Engineer: The target is competence protein ComFB from Bacillus subtilis: MLVNSKEIVMKELLDRYMDQLHMACTCQVCQNDVLALSLNKVSPSYVTDFKKIAYTKAELVDKQKNTAMLVILAESAAVVSESPSDLCQTKQEEAFIN

The starting antibody Fv, numbered sequentially along each chain, is: VH: QVQLQESGPGLVKPSETLSLTCTVSGFSIINQDWHWVRQAPGKGLEWLGVIRSDGKAYYNTPFTSRLTISVDTSKNQFSLKLSSVTAADTAVYYCARLGSGFSFHWGQGTLVTVSS VL: EIVLTQSPDFQSVTPKEKVTITCRASQSVVSYLHWYQQKPDQSPKLLIKHASTLASGIPSRFSGSGSGTDFTLTINSLEAEDAATYYCQQALLYPITFGQGTKLEIK

Computed backbone of the complex, before any changes:
């Protein structure tokens, strides 16, 4: 297997802190857009062994690294909220009603 | 133009519940995040909380046990209830919308005095 | 929670002089920091958004700079009408937080 362990860590951070972020819509499309922007701003951490994912998760214990990733998430959430994708479920529901 | 107008009693007795309403004009309350901020006389600005577009609220830590923010979409209003008030809750209360770029659009503010 | 610390708390200033107010964040807010002016009995008025963008209708003598944790509001030639209290606000994460304020008075 080949996995970017930052995907797992960033998703865990998003799930943990989503209620503190400026997300106008929390649908899966908007969450994925936030994750994509965030992951493109961090160094990847590719692993081929499930045990090695634990090393990347240890960064969540380090306050400086946790804070840095949370800032990236928060900035990405702000960007998505200002300009949500046309695939956003809230936009799709509004278009259907109108 | 979006207008925010606070309303409610200007005097509340200690231990009772402070209740305020913000009436939104010129903009739909739906799919927006709505905030309350207060300022004690001669003091700084203090953010109280938000009711989010998904119906979830987030309250500032000192207020988590006493504060409720809610929305009435049929009246295009959102409201604040702060229970068990003391003199320390005397302040000007502002309702606000977080606009583009995440700066606040403020209401006019209403003074609420907590006194016997 | 992101704590914002302003300096100074108070400053008495001669007209036409340059005034500098600082805001330090306990963690990076990138550029999601705003400056407000508040005069007595008024709602806060937006001066600077996103660290450095002048808000509509604000005189060009006001400017903002900084990113990350250290931010500065500058008034290049103080006018009498600039006597007010100034607040920084971070807009990155809930809870929204403000600096404690800087009161400017005219000598």
């Amino acid at each position: 297997m080949l996995v970017n362990s930052k995907e797992i860590v960033m998703k865990e951070l998003l799930d943990r802190y989503m209620d503190q972020l400026h997300m106008a819509c929390t649908c899966q499309v908007c969450q994925n857009d936030v994750l994509a922007l965030s992951l493109n701003k961090v160094s990847p951490s590719y692993v081929t062994d499930f045990k090695k994912i634990a090393y990347t998760k240890a960064e969540l214990v380090d306050k400086q690294k946790n804070t840095a990733m949370l800032v990236i998430l928060a900035e990405s959430a702000a960007v998505v909220s200002e300009s949500p994708s046309d695939l956003c479920q809230t936009k799709q529901e509004e278009a259907f009603i109108n | 133009q979006v207008q925010l107008q606070e309303s409610g009693p200007g005097l509340v007795k200690p231990s009772e519940t402070l209740s305020l309403t913000c009436t939104v004009s010129g903009f739909s309350i739906i799919n927006q995040d709505w905030h309350w901020v207060r300022q004690a006389p001669g003091k700084g600005l203090e953010w109280l909380g938000v009711i989010r577009s998904d119906g979830k609220a987030y309250y500032n830590t000192p207020f988590t046990s006493r504060l409720t923010i809610s929305v009435d979409t049929s009246k295009n209003q959102f409201s604040l209830k702060l229970s068990s008030v003391t003199a320390a809750d005397t302040a000007v209360y502002y309702c606000a919308r977080l606009g583009s770029g995440f700066s606040f659009h403020w209401g006019q503010g209403t003074l609420v005095t907590v006194s016997s | 929670e992101i704590v914002l610390t302003q300096s100074p708390d108070f400053q008495s200033v001669t007209p036409k002089e340059k005034v500098t107010i600082t805001c330090r964040a306990s963690q990076s807010v990138v550029s999601y920091l705003h400056w407000y002016q508040q005069k007595p009995d008024q709602s806060p008025k937006l001066l600077i958004k996103h660290a450095s963008t002048l808000a509509s209708g604000i005189p060009s003598r006001f400017s903002g700079s900084g990113s990350g944790t250290d931010f500065t509001l500058t008034i290049n030639s103080l006018e009498a009408e600039d006597a007010a209290t100034y607040y920084c606000q971070q807009a990155l994460l809930y809870p929204i937080t403000f600096g404690q304020g800087t009161k400017l008075e005219i000598k």

Analyst: Every structure and binding outcome here comes from prediction, not measurement.

Engineer: What does the first trial, light-chain V30L+Y32F+L93I, do?

Analyst: It gives a far poorer predicted binder, so the starting design remains the template, the best so far. In the template, light-chain Val30 in CDR-L1 grazes target Val71 and Glu75, while Tyr32 in that loop rests on target Ala78. Light-chain Leu93 in CDR-L3 fits against target Gln20, Leu70 and Ala74. These conservative substitutions may disturb a close fit, but the variant has no reliable pose to confirm it.

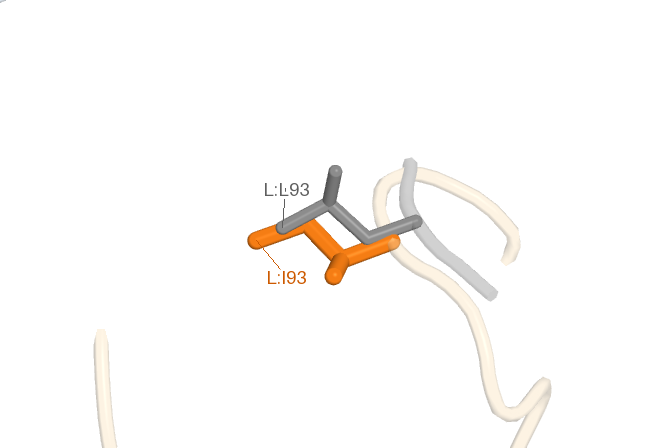
Light-chain L93I, with the old binder laid onto the new pose, has its old side chain in gray and its new one in orange; target residues, otherwise blue, are too distant to draw. Each close-up shows one of several predicted models, with close polar atoms joined by dashes; a bond that most other predictions lack is treated as absent in the text.

Engineer: What about heavy-chain Y58N+S100R with light-chain A91L+Y94N?

Analyst: That set is predicted to be harmful. Heavy-chain Tyr58 in CDR-H2 lies against target Asp19 and Gln20, and heavy-chain Ser100 in CDR-H3 hydrogen-bonds to target Glu82. The backbones of light-chain Ala91 and Tyr94 bond to target His22 and Gln20, respectively. Losing the aromatic rings may cost packing, though the new contacts are uncertain.

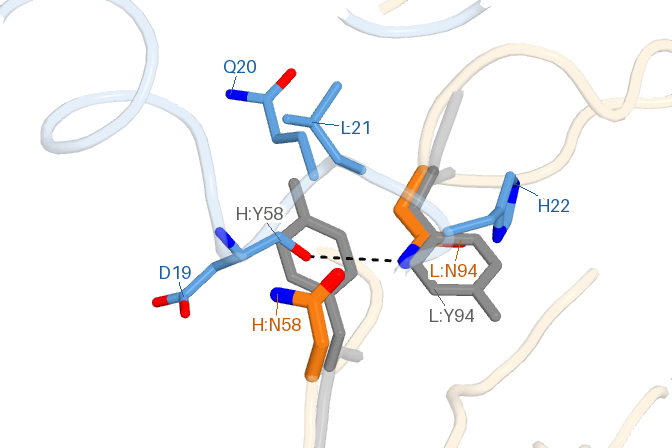
Light-chain Y94N and heavy-chain Y58N appear with target Asp19, Gln20, Leu21 and His22.

Engineer: And heavy-chain L98Q+F104L with light-chain A91S?

Analyst: A much poorer predicted binder results. In the template's CDR-H3, Leu98 brushes target His22 and Phe104 makes no lasting target contact. Polar groups at heavy-chain 98 and light-chain 91 might unsettle the surroundings of that histidine, but the variant cannot be placed with confidence.

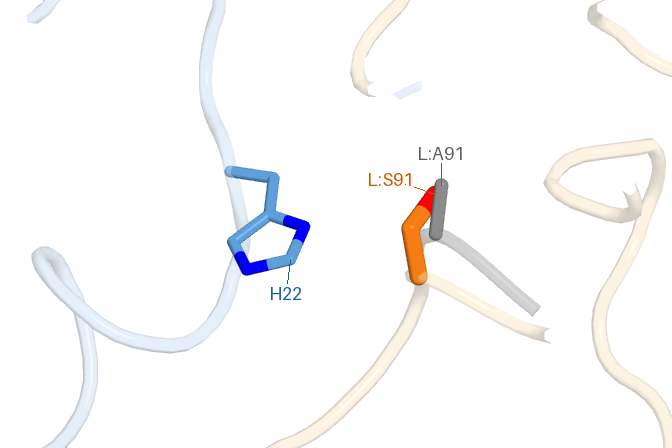
Light-chain A91S is shown by target His22, with the old binder overlaid on the new pose.

Engineer: How does heavy-chain Y58N+L98T with light-chain L93Y fare?

Analyst: It is predicted to be very harmful. It removes the ring lying on target Asp19 and Gln20, puts a polar residue near target His22, and enlarges the side chain facing target Leu70 and Ala74. With no dependable pose, any of these could be responsible.

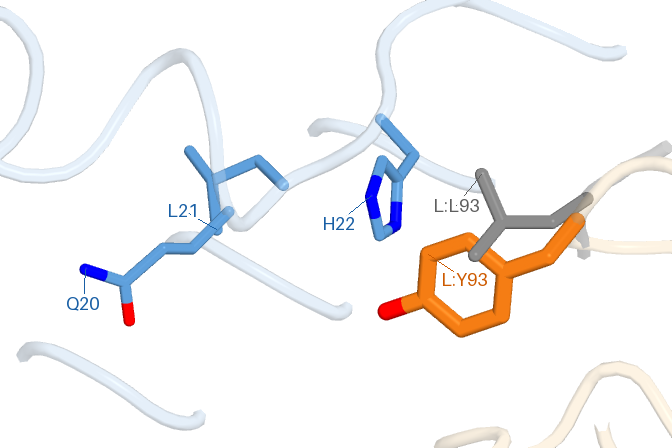
Light-chain L93Y appears with target Gln20, Leu21 and His22, the old binder superposed on the new pose.

Engineer: What happens with heavy-chain S53R alone?

Analyst: This is a slightly better predicted binder, and it becomes the template. The CDR-H2 serine hydrogen-bonds to the backbone of target Ala24, whereas arginine packs against that residue, plausibly using its long aliphatic stem. Hydrogen bonds from the light-chain Leu92 backbone to target His22 and from the light-chain Tyr94 backbone to the target Gln20 side chain disappear, so the contacts do not clearly explain the gain.

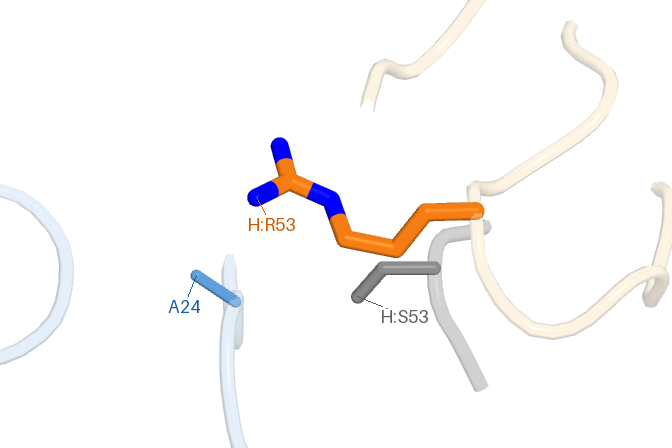
Heavy-chain S53R is shown beside target Ala24.

Engineer: On that template, what does heavy-chain R52N+S100P with light-chain Y32K do?

Analyst: The combination is predicted to be strongly harmful. Heavy-chain Arg52 in CDR-H2 leans on target Asp19 and bonds to its backbone, which asparagine may be too short to reach. Proline could distort CDR-H3 near target Glu82, and lysine replaces the ring on target Ala78 with a charge. These remain guesses, since no trustworthy pose emerges.

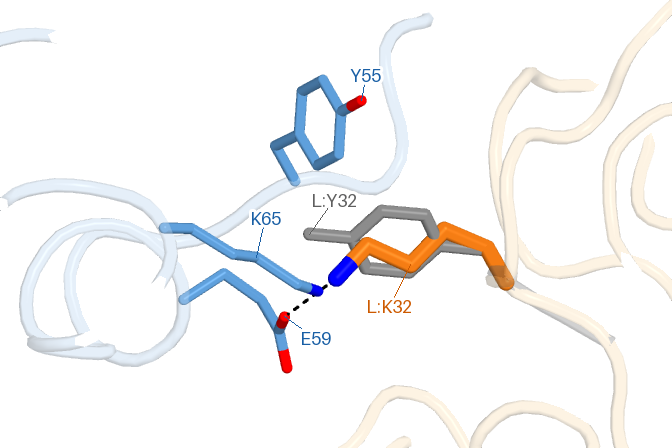
Light-chain Y32K is drawn with target Tyr55, Glu59 and Lys65, the old binder laid onto the new pose.

Engineer: And heavy-chain R52N+G101R with light-chain L92F+L93F?

Analyst: That is a far poorer predicted binder. In the template, heavy-chain Gly101 bonds through its backbone to target Glu82, and the two light-chain leucines cover Leu70, Val71 and Ala74 on a target helix. Larger residues may crowd both spots, and heavy-chain 52 is shortened again, but the new arrangement is unresolved.

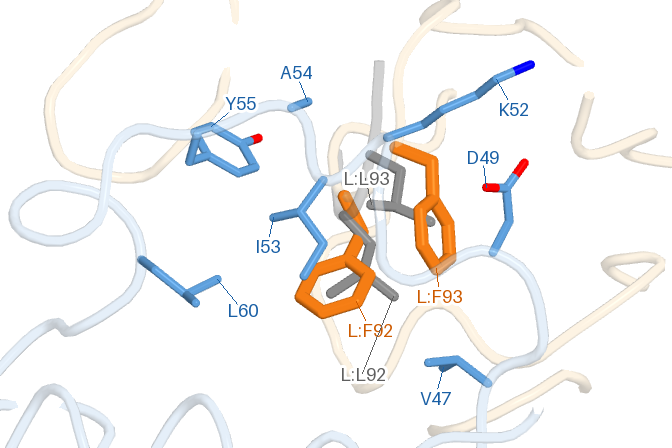
Light-chain L92F+L93F appears with target residues including Lys52, Ile53, Ala54 and Tyr55, the old binder overlaid on the new pose.

Engineer: What comes of heavy-chain L98S+G101W with light-chain L93Q?

Analyst: It is predicted to be very harmful. Polar residues replace the leucines near target His22 and Leu70, and tryptophan replaces the glycine at target Glu82. Lost hydrophobic contact and crowding are both plausible, although neither can be checked without a reliable pose.

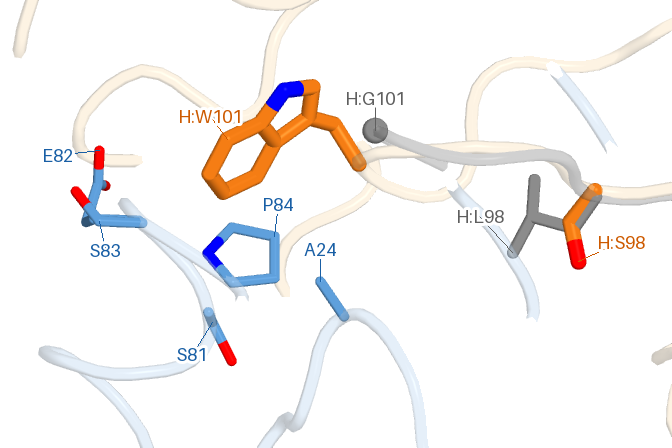
Heavy-chain L98S+G101W is shown with target Ala24 and Ser81 through Pro84, the old binder superposed on the new pose.

Engineer: How about light-chain V30Y by itself?

Analyst: The substitution makes a poorer predicted binder. Valine rests on target Glu75, and tyrosine reaches target Val71 as well. Light-chain Leu92 also gains contact with target Glu75, while hydrogen bonds form from heavy-chain Arg52 to the target Met18 backbone and from the light-chain Tyr94 backbone to target Gln20. These additions do not explain the decline; more contact need not mean a better design.

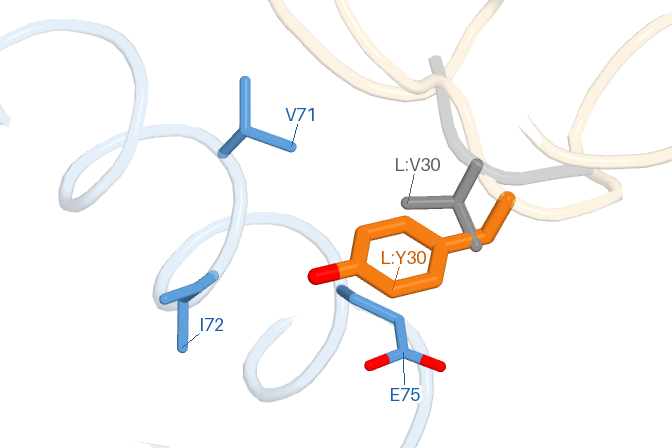
Light-chain V30Y appears with target Val71, Ile72 and Glu75.

Engineer: What about heavy-chain Y58N+S100W+F102Y with light-chain I96N?

Analyst: Together they are predicted to be severely harmful. Heavy-chain Phe102 in CDR-H3 nestles against target His22, Ala78 and Glu82, where an added hydroxyl might fit badly. Light-chain Ile96 only skims target His22, as heavy-chain Ser100 does target Glu82, and the ring at heavy-chain 58 goes again. The new pose is too uncertain to reveal a cause.

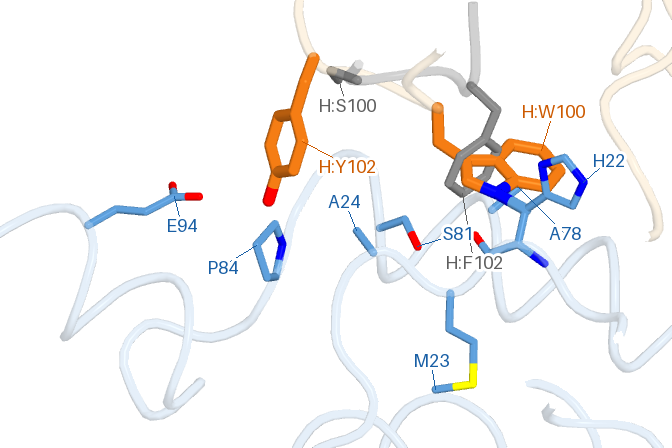
Heavy-chain S100W+F102Y is drawn with target residues including His22, Ala78 and Ser81, the old binder laid onto the new pose.

Engineer: What does light-chain Y94M do?

Analyst: It is predicted to be harmless, performing about like the template, and is not carried forward. Methionine keeps the backbone-to-backbone bond with target Gln20 and the packing against target Gln20 and His22, suggesting that the ring is dispensable. Light-chain Ser28 gains contact with target Val71, while light-chain Leu93 loses target Gln20.

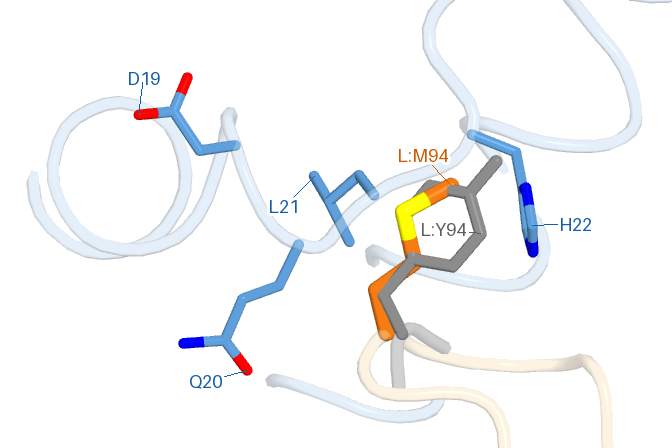
Light-chain Y94M is shown with target Asp19 through His22.

Engineer: And heavy-chain Y58R+F102R with light-chain S28E+Y94N?

Analyst: This yields a poorer predicted binder. Heavy-chain Arg58 forms a salt bridge with target Asp19, as does heavy-chain Arg52, which gives up its bond to that backbone. Heavy-chain Arg102 bonds to the backbone of target Leu21 and His22 but lacks phenylalanine's contact with target Glu82. Light-chain Glu28 settles against target Val71, and light-chain Asn94 adds bonds to target Asp19 and His22, while light-chain Ala91 loses its bond to that histidine. The new polar contacts may not repay the cost of shedding water.

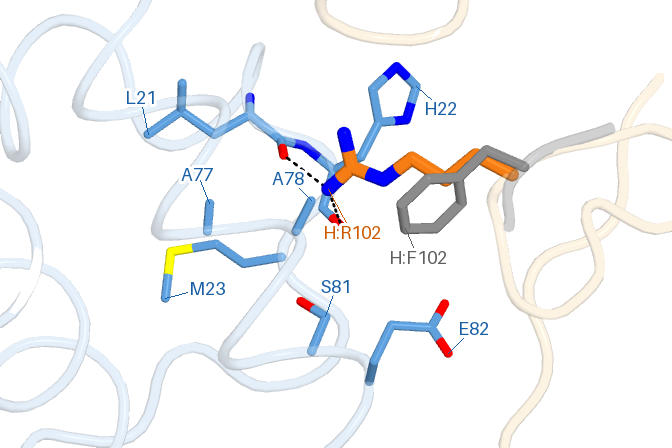
Heavy-chain F102R appears with target residues including Leu21, His22, Ala78 and Glu82.

Engineer: How does heavy-chain R52K+Y58F+L98M fare?

Analyst: It is predicted to be helpful, and all three substitutions join the template. Lysine keeps the bond to the target Asp19 backbone, without arginine's packing. Phenylalanine still covers target Asp19 and Gln20, so the hydroxyl seems unnecessary. Methionine sits against target His22, which leucine only brushes, and light-chain Ser28 gains contact with target Val71. The flexible, nonpolar methionine may fill the space better, but no trial isolates it.

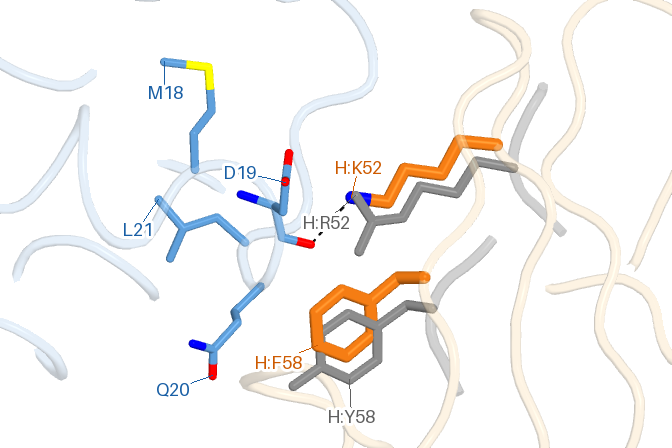
Heavy-chain R52K+Y58F is shown with target Met18 through Leu21.

Engineer: What about heavy-chain N31G+A57P+G99E with light-chain I96L?

Analyst: The result is a better predicted binder and the new template. Heavy-chain Asn31 in CDR-H1 grazes target Glu94, whereas glycine has no stable contact, nor do the other three positions before or after. Heavy-chain Ser100 regains its hydrogen bond to target Glu82. An indirect effect on loop shape is possible, but the contacts single out no substitution.

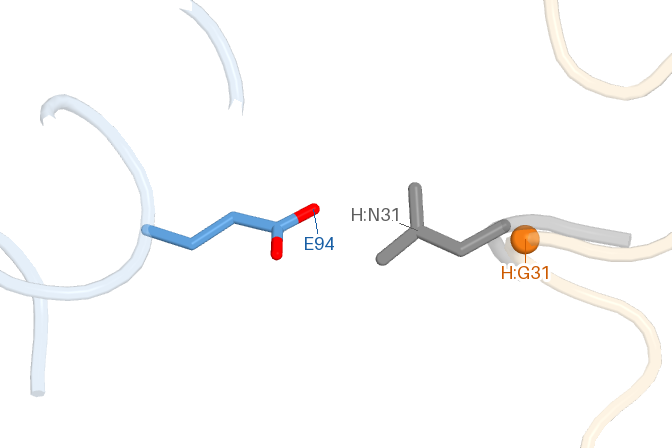
Heavy-chain N31G is drawn with target Glu94.

Engineer: Which design is best overall?

Analyst: The one carrying heavy-chain N31G+R52K+S53R+A57P+Y58F+L98M+G99E and light-chain I96L, a far better predicted binder than the start, with a confidently modelled interface: VH: QVQLQESGPGLVKPSETLSLTCTVSGFSIIGQDWHWVRQAPGKGLEWLGVIKRDGKPFYNTPFTSRLTISVDTSKNQFSLKLSSVTAADTAVYYCARMESGFSFHWGQGTLVTVSS VL: EIVLTQSPDFQSVTPKEKVTITCRASQSVVSYLHWYQQKPDQSPKLLIKHASTLASGIPSRFSGSGSGTDFTLTINSLEAEDAATYYCQQALLYPLTFGQGTKLEIK

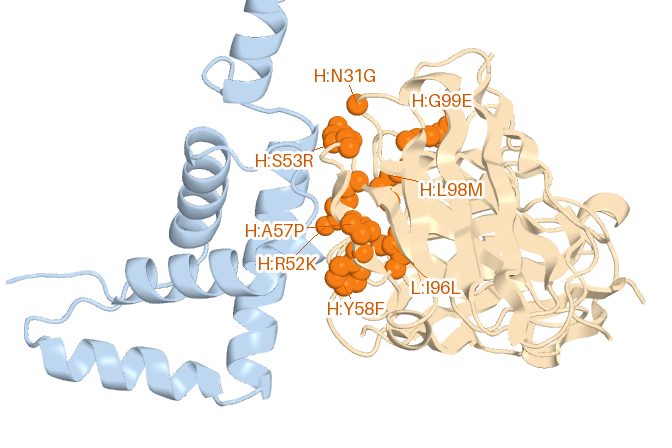
The whole final complex shows the target in pale blue, the binder in pale orange and side chains that differ from the start as orange spheres.

Engineer: So what does this target want from a binder?

Analyst: Around target Asp19 to Ala24, the predictions favor packing combined with backbone hydrogen bonds. That means long basic residues at heavy-chain 52 and 53, an aromatic ring at 58, methionine at 98, and phenylalanine at 102 bridging target His22 and Ala78. Light-chain Ala91 and Tyr94 supply backbone bonds, and methionine serves about equally at 94.

Along target Leu70 to Glu82, they favor keeping light-chain Val30, Tyr32, Leu92 and Leu93 for packing, with small heavy-chain Ser100 and Gly101 bonding to target Glu82.

They disfavor tyrosine at light-chain 30. They also weigh against bulk at heavy-chain 100 and 101, replacing light-chain Leu93, and trading hydrophobic packing for polar or charged groups, though those warnings rest on combined substitutions.